# Mutating a minibinder against a DUF2147 domain-containing protein

Target, a DUF2147 domain-containing protein from Arundinibacter roseus: MKCLWSMLLLLATVTASAQTTSNDITGKWMAEDGSARFEIYKSGNEYRGKITWLKNPKGSKATDQRNPDKSLRNRPILGLEILTGLKYHPSENTWNGGRLYSPENGVYADASVTRVDINTIKIQGRKYGVAKTKTWKRYED

Starting minibinder: MKESYSSEEKARLIIRAFIKLEERQFREGRMSDEDALELMRRRFADVVFYLDDSDIEFDEEFFEILE

The predicted pose of the binder on its target:
Amino acid sequence: MKCLWSMLLLLATVTASAQTTSNDITGKWMAEDGSARFEIYKSGNEYRGKITWLKNPKGSKATDQRNPDKSLRNRPILGLEILTGLKYHPSENTWNGGRLYSPENGVYADASVTRVDINTIKIQGRKYGVAKTKTWKRYED
Amino acid sequence: MKESYSSEEKARLIIRAFIKLEERQFREGRMSDEDALELMRRRFADVVFYLDDSDIEFDEEFFEILE
């Protein structure tokens, strides 16, 4: 009796840890400092993320003025897809191979995402061998 | 174990590495003033991208730039 109960508890904890799925990162996310909100969604064979809200959008920040491509500079920042091309890798439990864009800086970087738990993800941008990591928290309206 | 760097040390390393990358670009090619200015703008944007209050990690590729 006690051995079966202990094995059941161990199996439950293992299965809970192993229940990460490819849909774990979809949904509504907020920057940990509250500065912006995002939505991550599946689109075809990849995951994408867009800006859905900005705390203090100023006039000069309303469009993508810092983009290195001059033809993109008049596009709005709200609704902008800042994560593209992410693919789930079950063996690593990561969403990687994607592209991150920061309209605040006009910078593109290689993107990857890891799930810390159901309500917490870490977004990594990498360029020139330097990795920058931000934390996003899930939210519900 | 990873080396521990203060935020100021990380910023100085990033600035040094990007200066070295820019020096290589100037040495390797004939560059108009307009191209040089745009390259500098792009390098400054990369530096500013890393200088916010976020976790930064360096890999071997980065330290090869500093050599």
């Amino acid at each position: 009796m006690k051995c079966l109960w202990s094995m059941l508890l161990l199996l439950a904890t293992v299965t809970a840890s192993a229940q990460t799925t490819s849909n774990d990162i979809t949904g509504k996310w907020m920057a940990e400092d509250g500065s912006a909100r995002f939505e991550i969604y599946k689109s075809g064979n990849e995951y994408r993320g867009k800006i859905t809200w900005l705390k203090n959008p100023k006039g000069s920040k309303a469009t993508d003025q810092r983009n290195p491509d001059k033809s993109l500079r008049n596009r709005p920042i709200l609704g902008l897809e800042i994560l593209t091309g992410l693919k789930y890798h079950p063996s690593e439990n990561t969403w990687n191979g994607g592209r991150l864009y920061s309209p605040e800086n006009g910078v593109y970087a290689d993107a990857s995402v890891t799930r810390v738990d159901i309500n917490t993800i870490k977004i990594q941008g990498r360029k020139y061998g330097v990795a920058k990591t931000k934390t996003w928290k899930r939210y519900e309206d | 174990m990873k080396e521990s760097y203060s935020s100021e040390e990380k910023a100085r390393l990033i600035i040094r590495a990007f200066i070295k990358l820019e020096e290589r670009q100037f040495r390797e090619g004939r560059m108009s003033d307009e191209d040089a200015l745009e390259l500098m703008r792009r390098r400054f944007a990369d530096v500013v991208f890393y200088l916010d209050d976020s976790d930064i990690e360096f890999d071997e590729e980065f330290f090869e730039i500093l050599e």

The target site centred on the stretch from Lys122 to Lys134, where strands flank a loop carrying Tyr128 and Gly129. Leu100, Ser102, Val107 and Ala109 formed a neighbouring patch. The binder approached with three helices and a short strand, whose backbone paired with the target's.

All structures and changes in binding described here were computed, not measured. Each variant was made from the best design so far, the template, and compared with it. Mutations were always in the binder, and residues numbered 100 or higher belong to the target.

## D46R/F62Y

D46R/F62Y was predicted to be harmful, and no reliable bound structure emerged. In the binder's second helix, Asp46 had formed a salt bridge with Lys127, which arginine would be expected to repel. In the third helix, Phe62 had rested against Gly129 and Val130, where an added hydroxyl might fit poorly. Either mutation could have been responsible.

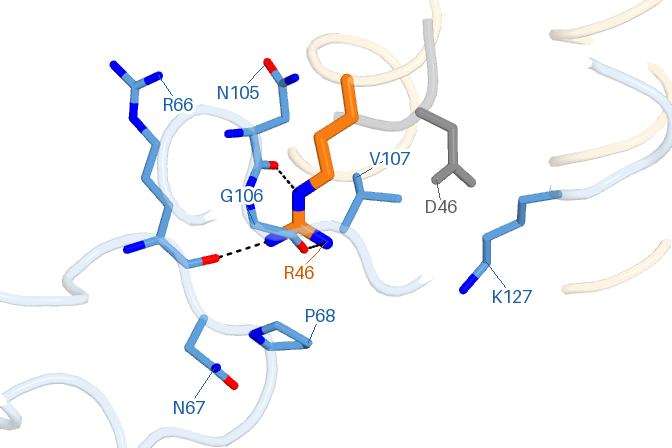
D46R near target Lys127 and Val107, with the old side chain in gray, the new one in orange and target residues in blue. Each close-up shows one of several predicted models, with close polar atoms joined by dashes; the discussion ignores those that don't recur across predictions.

## F58N/E61Y

The prediction for F58N/E61Y was also harmful, with the binder's placement left uncertain. Phe58, on the binder's strand, had covered Val130, a nonpolar contact that small, polar asparagine would struggle to replace. Tyrosine also added bulk where Glu61 had met Gly129. The starting design remained the template.

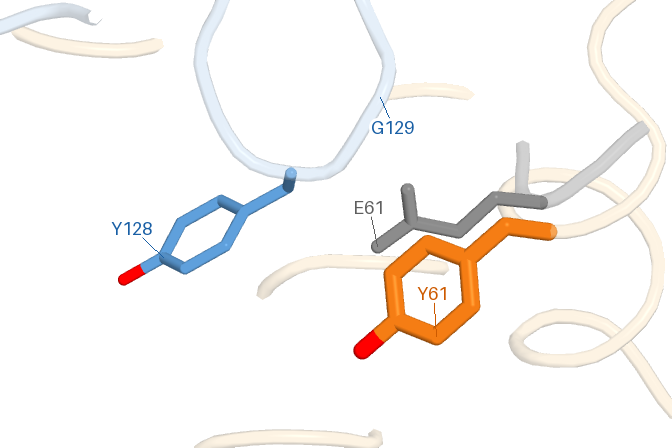
E61Y beside target Tyr128 and Gly129.

## E28R/Y50F/E57S

E28R/Y50F/E57S was predicted to be very helpful and became the template. Tyr50, in the second helix, had hydrogen-bonded to the backbone of Lys127 and Val130. Phenylalanine gave up those bonds and nestled against Lys127, Val130, Ala131 and Lys132, suggesting that a wholly nonpolar ring suited this surface. Ser57 kept the backbone bond to Ala131, and position 28 had no lasting target contact in either form. The individual contributions were not separated.

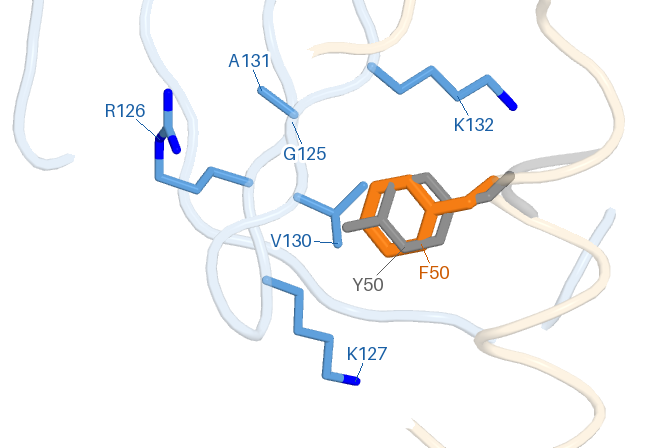
Y50F among target Lys127, Val130, Ala131 and Lys132.

## F50V/D52G/I65L

Together, F50V/D52G/I65L were predicted to be very harmful, yielding no dependable model of the complex. Valine was probably too short to span the surface that Phe50 had covered. Glycine may have loosened the end of the second helix, where Asp52 only grazed Lys132 in this template, and leucine reshaped the side chain that had touched Tyr128.

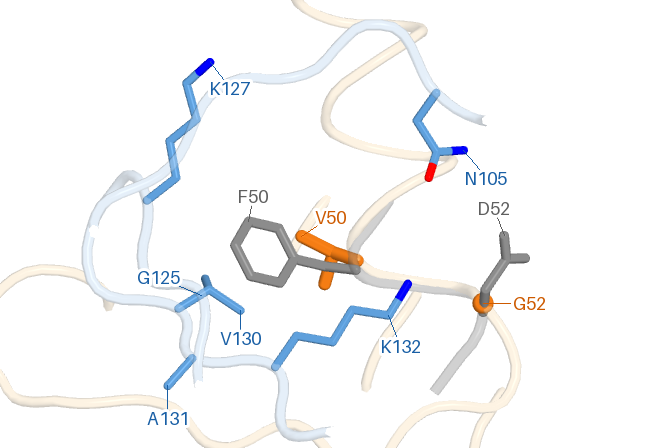
F50V and D52G near target Lys127, Val130 and Lys132.

## F50Y/D52T/D55E

F50Y/D52T/D55E was likewise predicted to be very harmful, and the binder could not be placed with confidence. Restoring the hydroxyl at position 50 may have undone a favourable fit. However, the variant also removed a negative charge near Lys132 and lengthened loop residue Asp55, whose backbone had bonded to Thr133, so tyrosine could not be singled out.

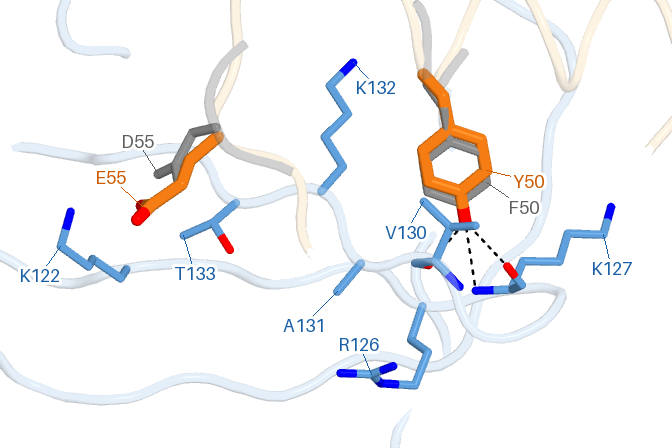
F50Y and D55E along target Val130 to Thr133.

## D55S/F58N

A strongly harmful effect was predicted for D55S/F58N. The strand pairing slipped: the backbone of binder residue 55 moved from Thr133 to Ala131, and that of Ser57 from Ala131 to Gly129. Asn58 bonded to Gly129 through its backbone but lost the Val130 contact, while binder Asp59 let go of Arg126 and Gly129. The Phe58 ring may have helped hold the strand in register.

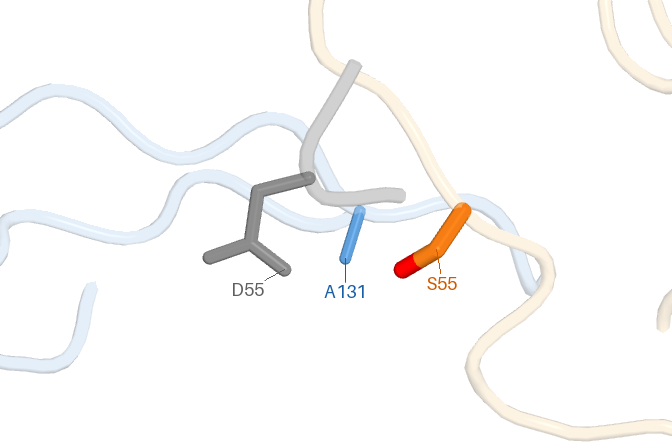
D55S near target Ala131, with the old binder laid onto the new pose.

## F18M/D53S

F18M/D53S was predicted to be helpful and was carried forward. In the first helix, methionine preserved the Tyr128 contact made by Phe18. Loop residue Ser53 reached Lys132, whereas Asp53 had had no regular partner. Binder Asp46 also gained contact and a hydrogen bond with Tyr128, and Asp55 settled against Thr133. A closer overall fit was a plausible explanation, though neither mutation was tested alone.

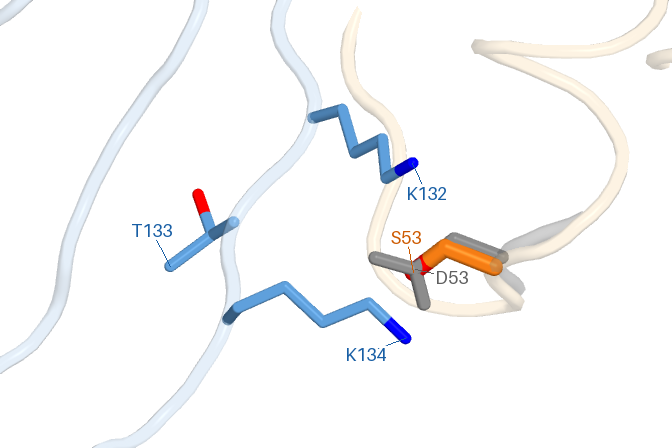
D53S beside target Lys132, Thr133 and Lys134.

## G29S/R42E/E67Q

Predicted to be harmless but no improvement, G29S/R42E/E67Q was not retained. Binder Arg42 had touched the target's Pro68 and hydrogen-bonded to the Gly106 backbone, while glutamate merely brushed that proline. Binder positions 29 and 67 made no sustained contacts. Tolerance of the charge reversal suggested that this edge of the interface contributed little.

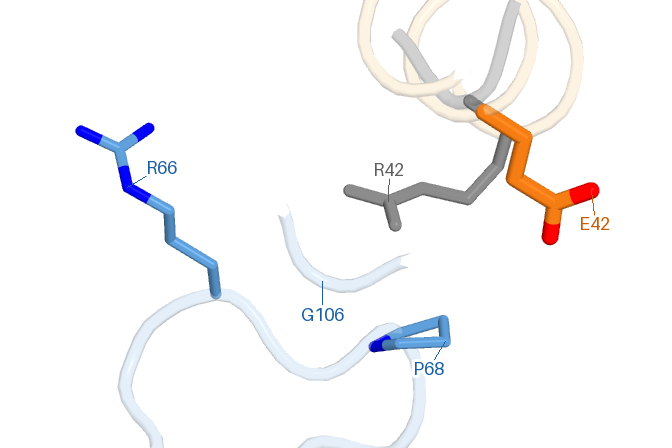
R42E near target Arg66, Pro68 and Gly106.

## M40R/V48A

M40R/V48A, both in the second helix, was predicted to be helpful and became the template. The contacts did not explain why. Position 40 engaged no target residue consistently, and Ala48 skimmed Asn105 as valine had. Binder Arg42 even lost its contact with target Pro68, and Phe50 its contact with Ala131.

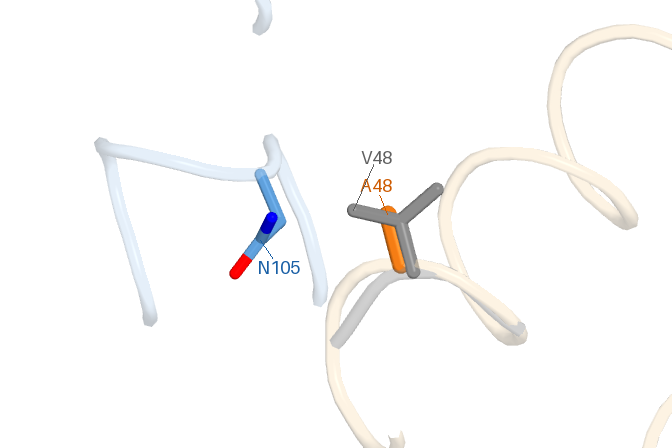
V48A next to target Asn105.

## Q25E/D59S

The pair Q25E/D59S was predicted to be harmless, leaving the template unchanged. Serine gave up Asp59's salt bridge with Arg126, but kept the backbone bond to Gly129 and added a side-chain bond to that glycine's backbone. Binder Arg42 regained target Pro68 and Gly106, while position 25 stayed uninvolved. The salt bridge appeared replaceable, at least with these compensations.

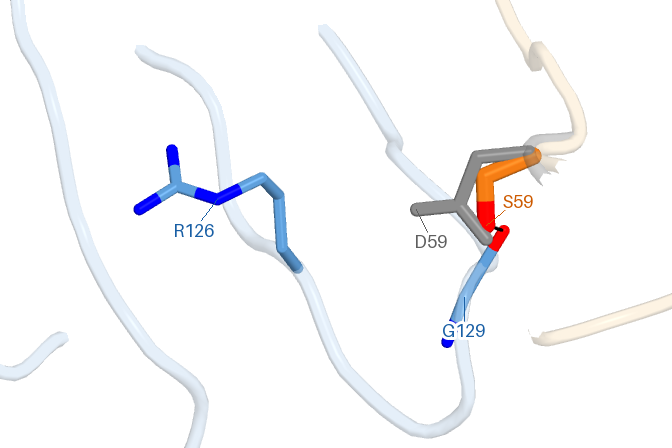
D59S beside target Arg126 and Gly129.

## K20R/S54P

K20R/S54P was predicted to be very harmful. Neither position held a steady target contact in the template or the variant, so the contacts offered no explanation. Proline restricts backbone geometry and might have strained the loop leading into the binder's strand, although an effect of Arg20 in the first helix could not be excluded.

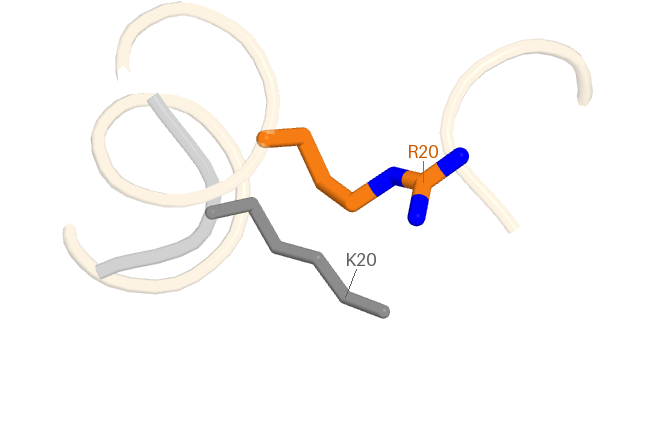
K20R, with the old binder laid onto the new pose and no target residue close enough to be drawn.

## L13I/I56V/F62V

For L13I/I56V/F62V, the predicted effect was very harmful. Val62 still reached Gly129 but lost Val130. Binder Arg43 and Ile65 also disengaged from Tyr128, and Glu61 from Gly129, despite new contacts from Ile14 to Val130 and Phe50 to Ala131. Position 13 remained uninvolved and position 56 marginal. Removing the Phe62 ring probably weakened the hold on the target's loop.

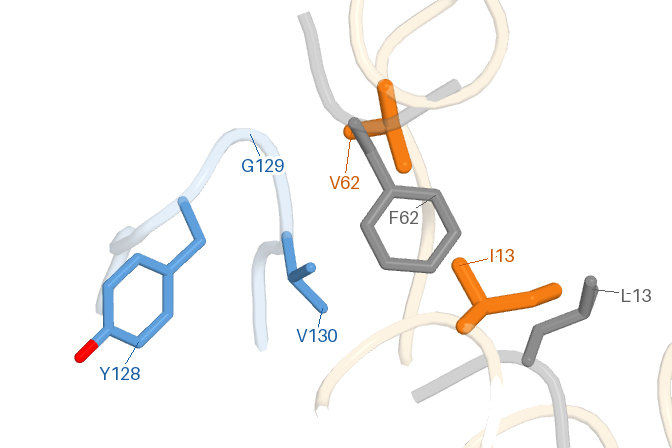
F62V and L13I, with target Tyr128, Gly129 and Val130.

## R43Q/F49E/F62R

R43Q/F49E/F62R was predicted to be very harmful and gave no trustworthy binding mode. Phe49, in the second helix, had lain among Leu100, Ser102, Asn105, Val107, Ala109 and Lys132. Glutamate there, like arginine at position 62, put a charge where a ring had covered nonpolar surface, probably at a cost in desolvation. Glutamine removed Arg43's positive charge near Lys127, but also replaced a hydrogen-bond partner of Tyr128.

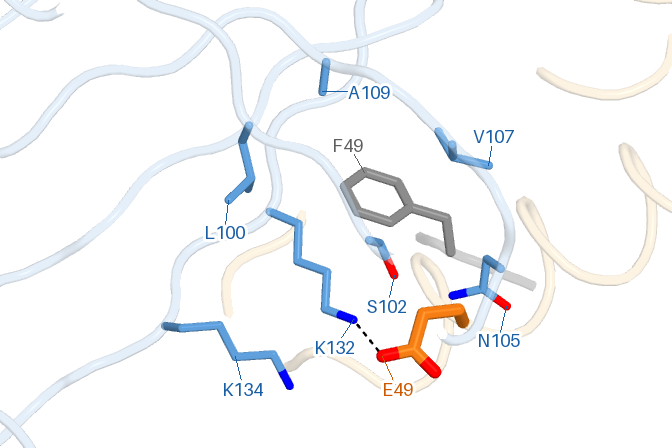
F49E among target Leu100, Val107, Ala109 and Lys132.

## R27E/I56V

R27E/I56V was predicted to be harmless, without displacing the template. Binder position 27 had no persistent partner. On the strand, Val56 touched Lys132, whereas isoleucine had only grazed Val130 and Ala131. This tolerance suggested that I56V had not been the main liability in L13I/I56V/F62V.

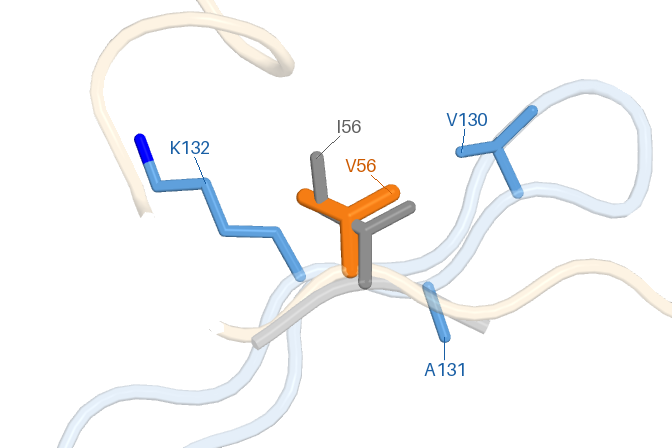
I56V beside target Val130, Ala131 and Lys132.

## D55N/S57E

The combination D55N/S57E was predicted to be harmless and was not adopted. Asn55 kept its contact and backbone bond with Thr133, and Glu57 still paired with Ala131. Main-chain bonds can survive a change of side chain if the backbone stays put. The neutral return to Glu57 also hinted that serine had contributed little to the earlier gain from E28R/Y50F/E57S.

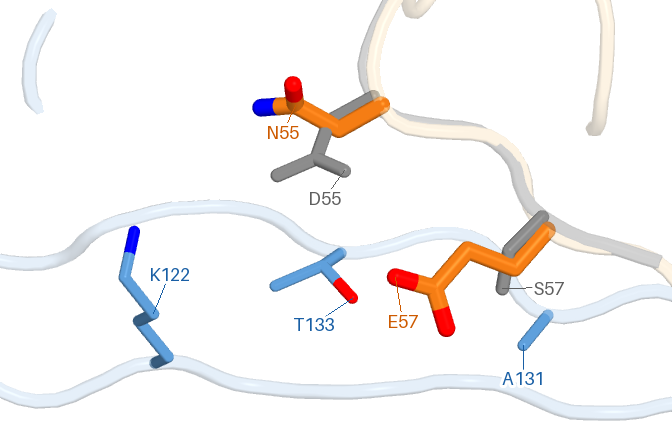
D55N and S57E near target Lys122, Ala131 and Thr133.

## D46N/F58H/D59E

D46N/F58H/D59E was predicted to be very harmful, and the binder shifted on the target. Neutral Asn46 touched Val107 and Tyr128 but lacked the Lys127 salt bridge and the hydrogen bond to Tyr128. His58 lost Val130, and Glu59 lost both Arg126 and Gly129. Binder Arg43 also released Tyr128, and Phe49 withdrew from Leu100 and Ala109. New contacts elsewhere apparently could not offset these losses.

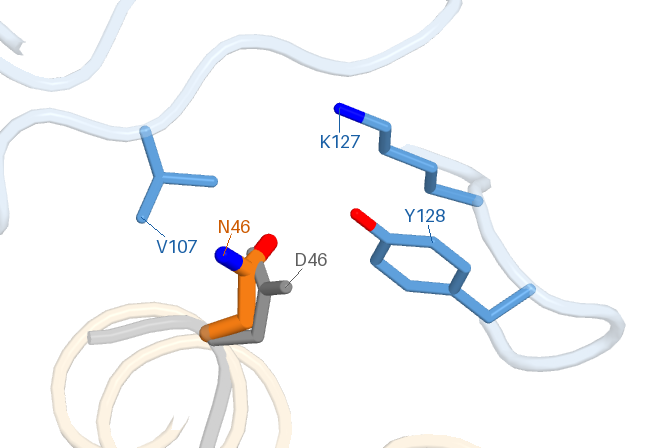
D46N near target Val107, Lys127 and Tyr128.

## F49E/E61L

F49E/E61L was predicted to be very harmful, with no convincing bound arrangement. Leucine replaced Glu61, which had bordered Tyr128 and Gly129, and glutamate again displaced the Phe49 ring from its largely nonpolar patch. Both variants carrying F49E fared badly, pointing to a need for the ring, although neither isolated it.

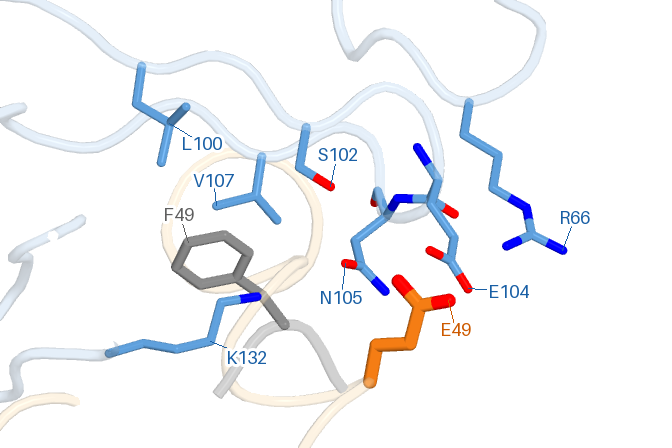
F49E near target Leu100, Val107 and Lys132, with the variant laid onto the earlier design's pose.

## The final design

The best design combined F18M/E28R/M40R/V48A/Y50F/D53S/E57S. It was predicted to bind far better than the starting design, with a confidently modelled interface.

Final sequence: MKESYSSEEKARLIIRAMIKLEERQFRRGRMSDEDALELRRRRFADVAFFLDSSDISFDEEFFEILE

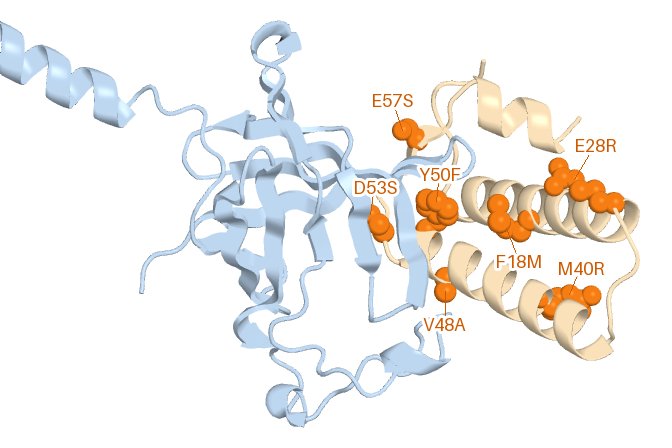
The final complex, with the target in pale blue, the binder in pale orange and side chains that differ from the start as orange spheres.

## What the target wants from a binder

The predictions favoured phenylalanine at four binder positions: 49 over the Leu100, Val107 and Ala109 patch, 50 against Lys127, Val130 and Lys132, and 58 and 62 around Val130. Every variant that made one of these smaller, more polar or charged fared worse, though always alongside other mutations.

Around Tyr128, the best model placed nonpolar Met18, Leu21 and Ile65, with hydrogen bonds from Arg43 and Asp46. The predictions favoured keeping Asp46 negative opposite Lys127. Binder Asp52 also formed a salt bridge with Lys132 in the final model, beside the small, polar Ser53, whereas the salt bridge at position 59 appeared optional.

Finally, the predictions favoured an intact strand register, with the backbones of binder residues 55, 57 and 59 paired to Thr133, Ala131 and Gly129. Some polar side-chain exchanges were tolerated there. The changes to avoid were those that buried a charge, removed an aromatic ring or shifted the strand, and possibly a proline in the loop leading into it.